Designing a minibinder for a bacterial purine nucleoside phosphorylase

A surface of strands, helices and loops poses a double chemical problem: a binder must cover nonpolar side chains while satisfying the polar groups it shields from water. Here that surface belonged to purine nucleoside phosphorylase from Actinomycetota. All structures were predicted, and all changes in binding were computed from them rather than measured.

Target sequence: MARLLFTSRHFGSLANPLKSESAKQLSQLIGKPIYFMNQSHGNEIAVVDEMSSPSGAVFDGDGVVTDKANVALAVQVADCLPLLLHSKNVVAAVHVGRKGLLNKVALAALDQMKTMGASQITGVVGPHICGNCYEVDPEMYSQITKEHPATGGKNNYLNLFAGLKDQLNEIKITDLGMCTKENPDYFSHRADATLGRQVGVISL

Starting binder: MDRLSPVVASVEPVPVPRQDGRPPRAARDRVRLRSGRPPLPVVLVDDDGPEPLTSRPRVEPGRLTITVRRGRRRVESSLNLPPP

Here is the predicted structure of the unmutated complex.
Amino acid sequence: MARLLFTSRHFGSLANPLKSESAKQLSQLIGKPIYFMNQSHGNEIAVVDEMSSPSGAVFDGDGVVTDKANVALAVQVADCLPLLLHSKNVVAAVHVGRKGLLNKVALAALDQMKTMGASQITGVVGPHICGNCYEVDPEMYSQITKEHPATGGKNNYLNLFAGLKDQLNEIKITDLGMCTKENPDYFSHRADATLGRQVGVISL
Amino acid sequence: MDRLSPVVASVEPVPVPRQDGRPPRAARDRVRLRSGRPPLPVVLVDDDGPEPLTSRPRVEPGRLTITVRRGRRRVESSLNLPPP
């Protein structure tokens, strides 16, 4: 029973949430302080309690988890998978790129949610680069598909959602079916090297 | 659900892709704002039961509420509307 929202490029970029007018507007729209991450394609998980204004509320990590109903969590993307995890009493926002699949950031977030008493966890993946668009060089393709065979496609194309779904095989995750490279409504680093970011947001 | 707000122009359901041949596990609505503001997608997720998810928007002064149903279960989510 979670509340989820995904922005597009038309809402404005959330690449720098401390300086962003769009981040203030989003917090007002949600009616809750929003906690963002300083994402590094790592696997660190931040835990958020009841805290101050979203201004200055940025945590190091690629996953953020809370059991507090009065806050919202955000993940910034421009091709990577914005994974929003939900249970009755715990929610998470997770940044899953190619490196995130290898370093198991989503499993780390899932483990943190279980430590906080979560059960019956489900997930939603918003706008990301799809398997028809995410071509990588042959060495990277081989490296990824060796450990994550479900990512494999034709001509060195990777389906990161398929890999994530297989990695998180104990839960159900839903792909909303929006490709950031094919759909001009979204920021895509692959498409034009943009620094712009949309976000996925989750709250209890 | 029409022009009850100086900010919200319309709320429209958006299809969520079926996965594994099952009914969608999410209800998605596109919120269109007045004055050329970009639309906002709202997603509510409930994975309990085989019944389909349905959504019903209600626009109130300064607030948009979306009610999602699955069988006999009912959940509400609300957004604070920006000023006009």
């Amino acid at each position: 029973m979670a509340r989820l929202l995904f922005t597009s490029r038309h809402f404005g970029s959330l690449a720098n949430p401390l300086k962003s007018e769009s981040a203030k507007q989003l917090s007002q729209l949600i009616g809750k302080p929003i906690y963002f991450m300083n994402q590094s394609h790592g696997n660190e998980i931040a835990v958020v309690d009841e805290m101050s204004s979203p201004s200055g509320a940025v945590f190091d990590g690629d996953g953020v988890v809370t059991d507090k109903a009065n806050v919202a969590l955000a993940v910034q993307v421009a091709d990577c998978l914005p994974l929003l995890l939900h249970s009755k009493n715990v929610v998470a926002a997770v940044h899953v790129g190619r490196k995130g699949l290898l370093n198991k950031v989503a499993l780390a977030a899932l483990d943190q949610m279980k430590t906080m008493g979560a059960s019956q966890i489900t997930g939603v993946v918003g706008p990301h680069i799809c398997g028809n668009c995410y071509e990588v060089d042959p060495e990277m393709y081989s490296q990824i598909t060796k450990e994550h065979p479900a990512t494999g496609g034709k001509n060195n194309y990777l389906n990161l959602f398929a890999g994530l779904k297989d990695q998180l095989n104990e839960i159900k995750i839903t792909d909303l079916g929006m490709c950031t490279k094919e759909n001009p409504d979204y920021f895509s680093h692959r498409a034009d090297a943009t620094l712009g970011r949309q976000v996925g947001v989750i709250s209890l | 659900m029409d022009r009850l707000s100086p900010v919200v122009a319309s709320v429209e359901p958006v299809p969520v892709p079926r996965q594994d041949g099952r009914p969608p596990r999410a209800a998605r609505d596109r919120v269109r704002l007045r004055s050329g503001r970009p639309p906002l997608p709202v997603v509510l997720v409930d994975d309990d039961g085989p019944e389909p998810l349905t959504s019903r928007p209600r626009v109130e002064p300064g607030r948009l509420t979306i009610t999602v149903r699955r069988g006999r279960r009912r959940v509400e989510s609300s957004l604070n509307l920006p000023p006009p």

Each variant was built from and compared with the reference, the best design so far. Mutations always refer to the binder.

The first variant combined L40E, V43I and L44F in strand 3. Leu40 had rested on target Leu29, Val43 had paired backbones with target Leu4, and Leu44 had touched target Arg3. The variant ranked lower. It could not be placed reliably on the target, so the cost of putting a charge beside a leucine is only a possible explanation.

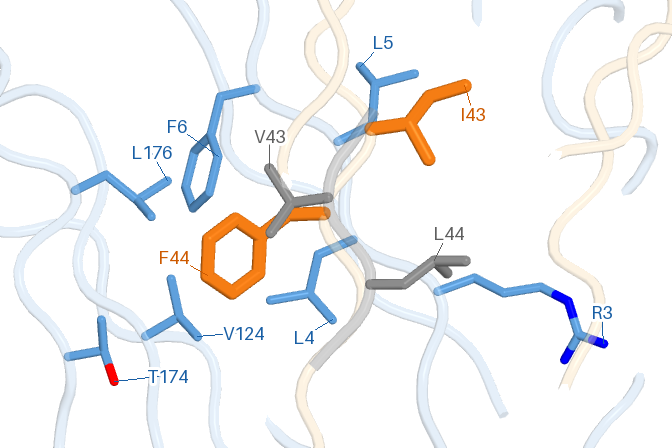
L44F and V43I overlaid on the reference pose near target Arg3 and Leu4, with old side chains gray, new ones orange and target residues blue. Each close-up shows one of several predicted models, with close polar atoms joined by dashes; some don't hold up in repeat predictions, and the text doesn't count them.

Next came A26V in strand 2, with P38V and P41F in strand 3. Ala26 had grazed target Leu176, while the prolines had touched target His10 and Phe6, respectively. Computed binding went up sharply, making this the reference. In a shifted pose, Phe41 paired backbones with target Phe6 and lay against target Met178, while the backbones of binder Val38 and Pro39 bonded to target Ser8. Proline lacks an amide hydrogen, so its removal may have helped the strands pair, though no mutation was tested alone.

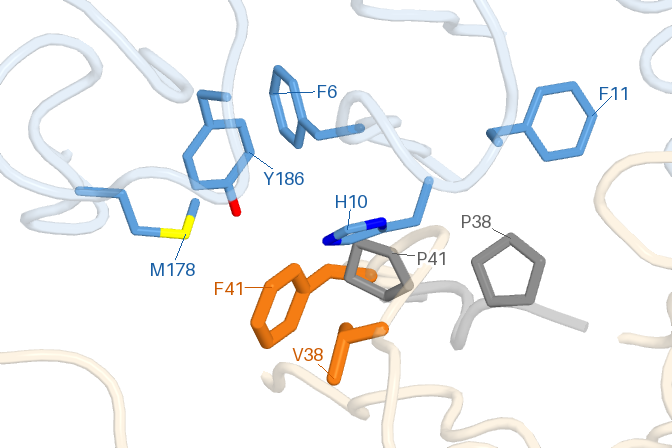
P41F and P38V near target Phe6, His10 and Met178.

D20E lengthened a loop residue that formed a salt bridge with target Lys165. The ranking hardly moved. Glu20 kept the bridge, suggesting that either acid could reach.

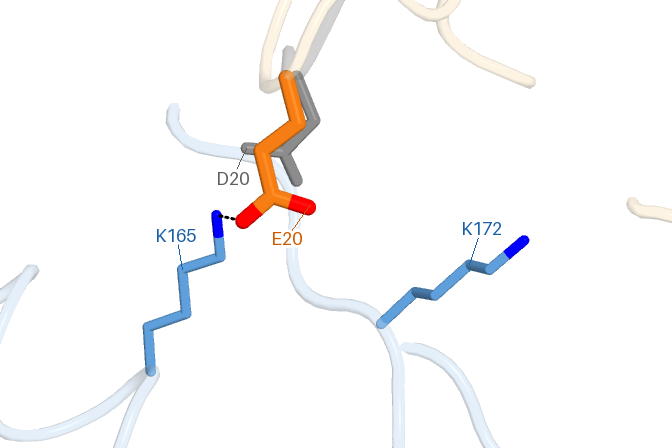
D20E beside target Lys165 and Lys172.

V45F replaced a loop valine that paired backbones with target Ala2 and touched target Leu4. The predicted effect was negative. The ring instead met target His86, Thr122 and Val124, and binder Leu44 and Leu79 left target Arg3. The added bulk probably disturbed the local fit.

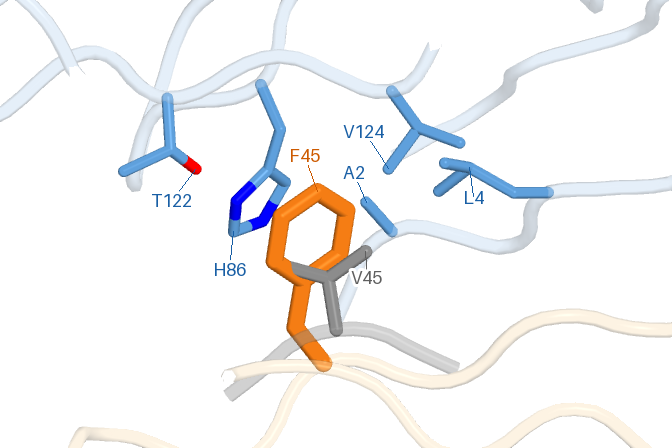
V45F among target Ala2, Leu4, His86 and Val124.

P17W, R28W and V38Y were tried together. Loop residue Pro17 had touched target Leu176, Arg28 in strand 2 had bonded to that leucine's backbone, and Val38 had bonded to target Ser8. The variant ranked far lower. The pose moved, and hydrogen bonds to target Ser8, Asp175 and Leu176 disappeared. Trp28 covered target Leu176 and Met178, apparently too little compensation.

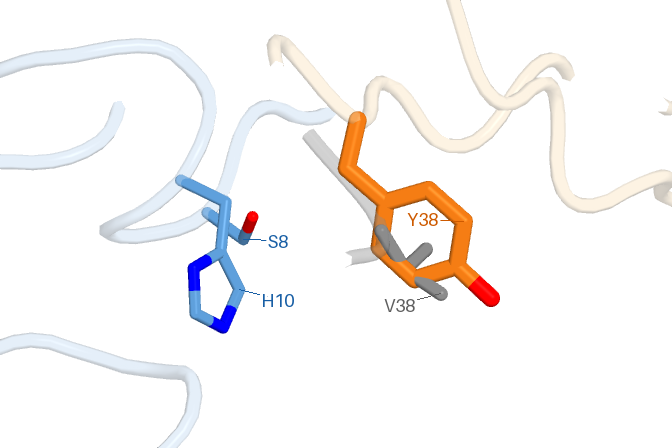
V38Y near target Ser8 and His10.

A9E altered a strand 1 residue with no lasting target contact. It was predicted to strengthen binding and was carried forward. Glu9 made no steady contact either, but the pose shifted, bringing binder Arg28 against target Leu176 and Met178, and binder Leu33 against target Leu29. The contacts do not explain how the mutation caused this.

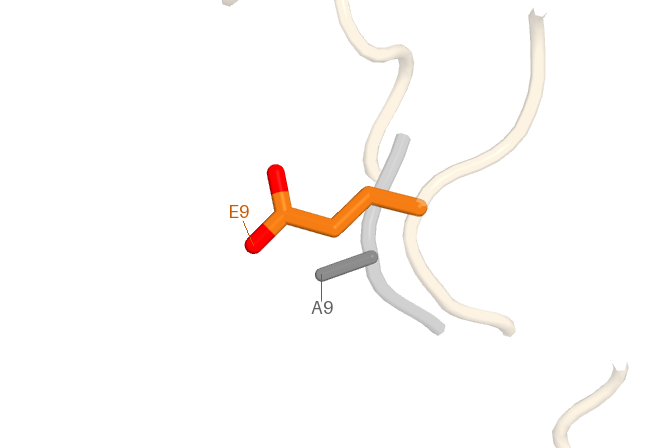
A9E, with no target residue close enough to show.

Q19H and L44Q followed. Loop residue Gln19 had touched target Thr174 and bonded to the backbone of target Asp175, while Leu44 now lay on target Leu4 and His86. Computed binding went down. His19 hydrogen-bonded to target Lys165 and Gln44 to target His86, perhaps a poor exchange for the backbone bond and nonpolar packing.

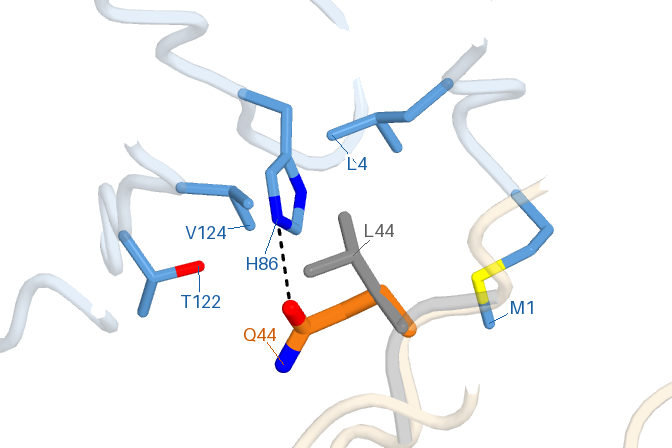
L44Q near target Leu4 and His86.

P39F and L44P both changed strand 3, where Pro39 had touched target Phe11 and Leu44 had covered target Leu4 and His86. The variant ranked higher and became the reference. Phe39 reached target Leu5, Phe11 and Leu29, Pro44 kept the leucine's partners, and binder Val38 gained backbone bonds to target Ser8. An aromatic ring plausibly suits that nonpolar cluster, although the mutations were not separated.

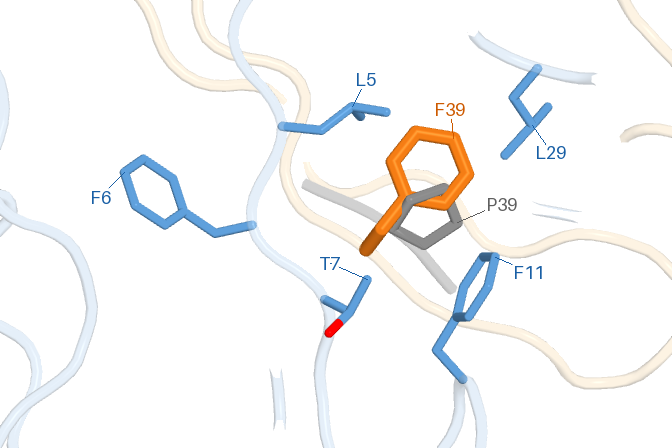
P39F among target Leu5, Phe11 and Leu29.

Another variant joined V38Y with S77W in strand 6 and P82H in a loop. Val38 had paired backbones with target Ser8 and His10, Ser77 had skimmed the target's N-terminus, and Pro82 had brushed the target helix around Gln28. The predicted effect was strongly negative. Tyr38 bonded to target Asp185 and Trp77 covered the target's N-terminus, but backbone pairing at binder position 38 was lost, which may have outweighed both gains.

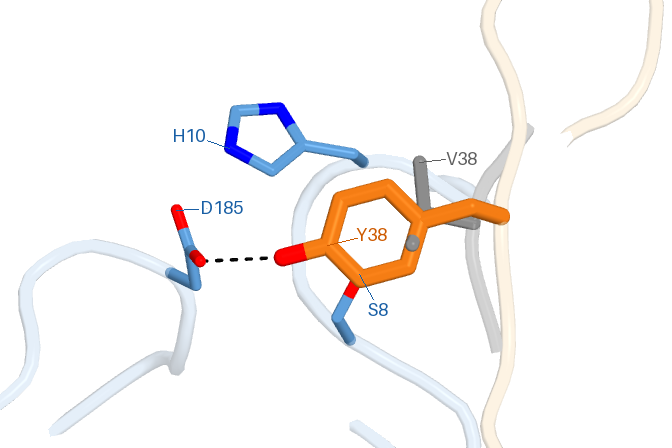
V38Y with target Ser8, His10 and Asp185.

V38P and F39P replaced the valine paired with target Ser8 and His10 and the ring lying among target Leu5, Phe11 and Leu29. Computed binding fell steeply. Pro38 made no backbone bonds to the target, and Pro39 reached only target Leu5. Both losses probably mattered.

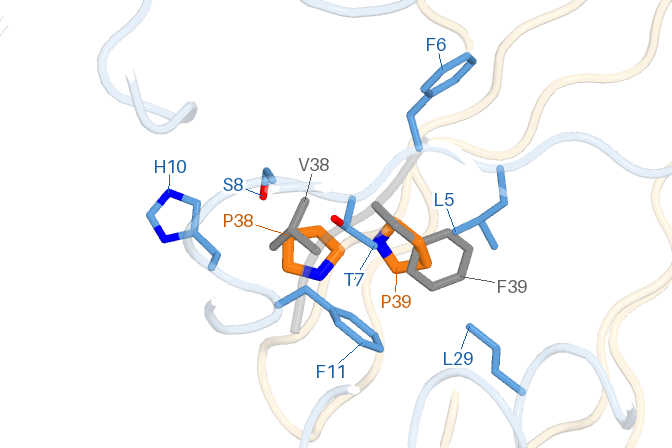
F39P and V38P near target Leu5, Ser8, His10 and Phe11.

F41I, S77W and N80S came together. Phe41 now rested on target Leu5, Ser77 lay near the target's N-terminus, and Asn80 in strand 6 paired backbones with target Leu29. The variant ranked about level. Ile41 retained target Leu5 and Trp77 met target Met1 and Arg3, while Ser80 lost the pairing, so gains and losses may have cancelled.

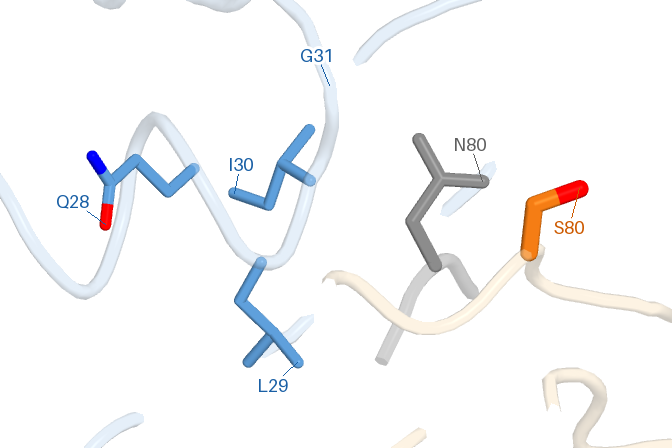
N80S beside target Gln28 and Leu29.

L81I changed a loop residue in marginal contact with target Leu29. The predicted effect was neutral. Isoleucine remained just as peripheral, which probably made its shape unimportant.

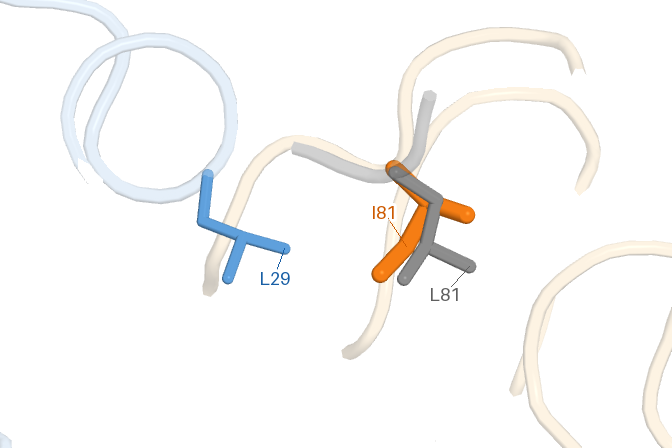
L81I near target Leu29.

V38D and V42M altered strand 3 valines, the former paired with target Ser8 and His10, the latter paired with target Leu4 and touching target Phe6. Computed binding held steady. Pairing with target Ser8 and Leu4 survived, and Met42 also reached target Leu176. Asp38 sat near the like charge of target Asp185, a cost perhaps offset by binder Arg30 forming a salt bridge there.

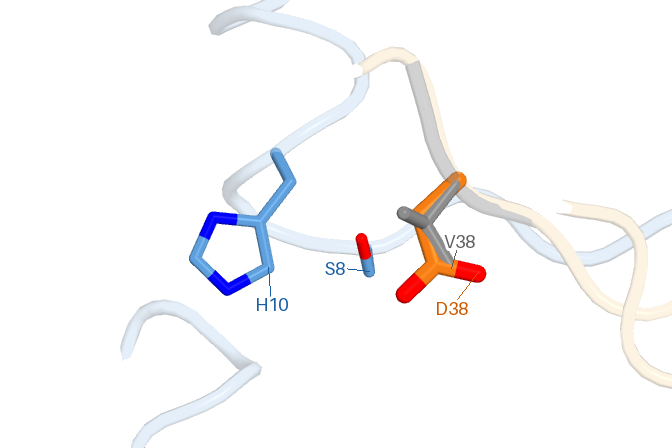
V38D beside target Ser8 and His10.

P17S, D20S and V42F replaced a proline grazing target Leu176, the acid bridging to target Lys165, and the valine on target Leu4 and Phe6. The variant was expected to be a much weaker binder. Phe42 kept the valine's contacts, but neither serine held the target, and binder Val16, Gln19 and Arg28 lost some packing. A loosened loop is a plausible cause, though the larger ring may have contributed.

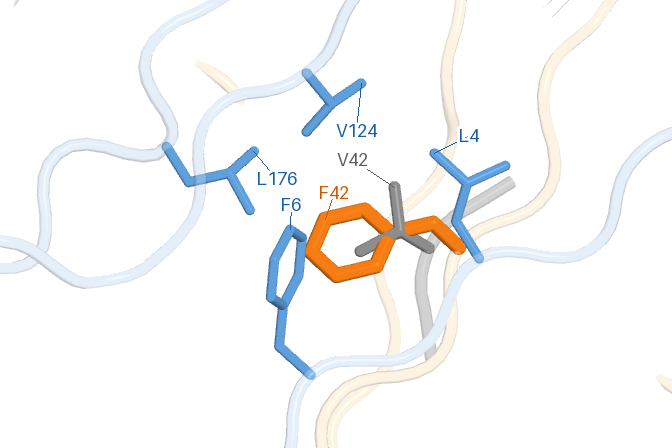
V42F among target Leu4, Phe6 and Leu176.

E76Y changed a strand 6 residue that only brushed target Met1. The ranking was essentially unchanged. Tyrosine made equally little contact, suggesting that this side chain contributed little.

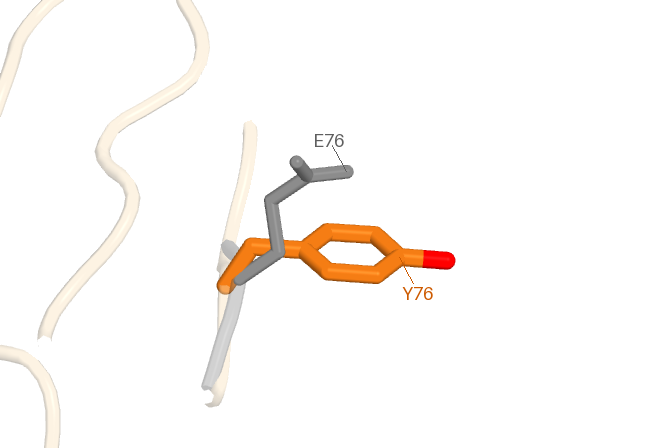
E76Y, with no target residue near enough to draw.

Q19R, R28V and F41I were combined. Gln19 had touched target Phe161 and bonded to the target backbone at Ile173 and Asp175, Arg28 had held target Leu176 and Met178, and Phe41 had touched target Leu5. Computed binding stayed about the same. Arg19 formed a salt bridge with target Asp175 but sat near the positive target Lys165, whose bridge to binder Asp20 vanished. Val28 and Ile41 made less contact, so the new bridge and added packing by binder Pro17 and Val42 may have balanced the losses.

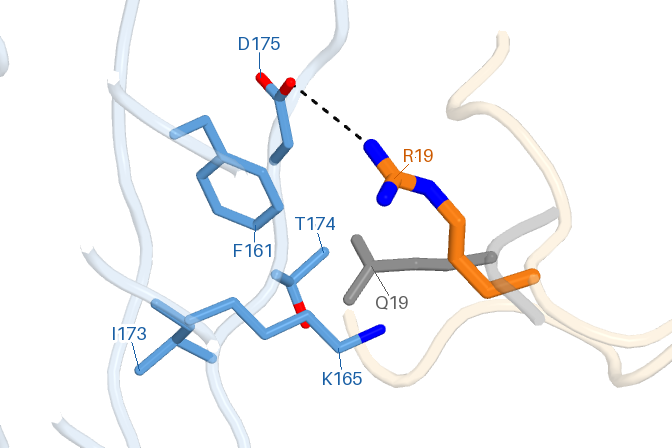
Q19R near target Phe161, Lys165 and Asp175.

The best design overall carried A9E, A26V, P38V, P39F, P41F and L44P. It ranked far higher than the start, and its interface was predicted with confidence.

Final binder: MDRLSPVVESVEPVPVPRQDGRPPRVARDRVRLRSGRVFLFVVPVDDDGPEPLTSRPRVEPGRLTITVRRGRRRVESSLNLPPP

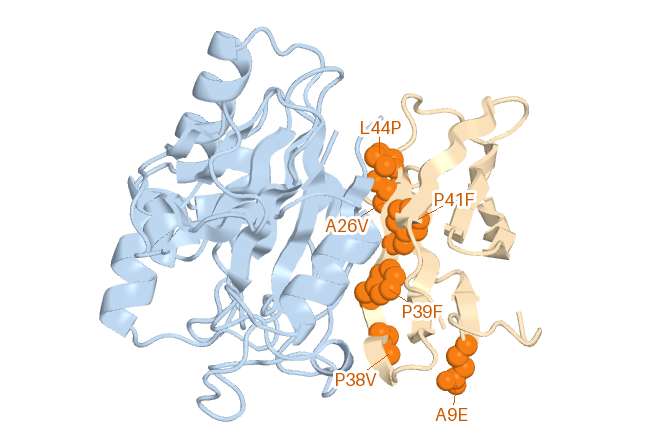
The final complex, with the target pale blue, the binder pale orange and side chains that differ from the start as orange spheres.

For this target, the predictions favored a binder strand pairing through positions 38, 40 and 42 with the target backbone at Ser8, Phe6 and Leu4. Nonpolar side chains accompanied that pairing: Phe39 in the cluster of target Leu5, Phe11 and Leu29, Leu40 and Val42 on target Phe6, and Pro44 on target Leu4. On one flank, binder Leu79 and Asn80 held target Leu29. On the other, the favored arrangement placed an acid at binder position 20 beside target Lys165, with hydrogen-bond donors at 19 and 28 reaching the target backbone, although these could be traded for other contacts.

The predictions disfavored phenylalanine at binder position 45. On the less certain evidence of combined mutations, they also argued against proline or tyrosine at 38, proline at 39, an acid at 40, and giving up the loop's salt bridge without a replacement.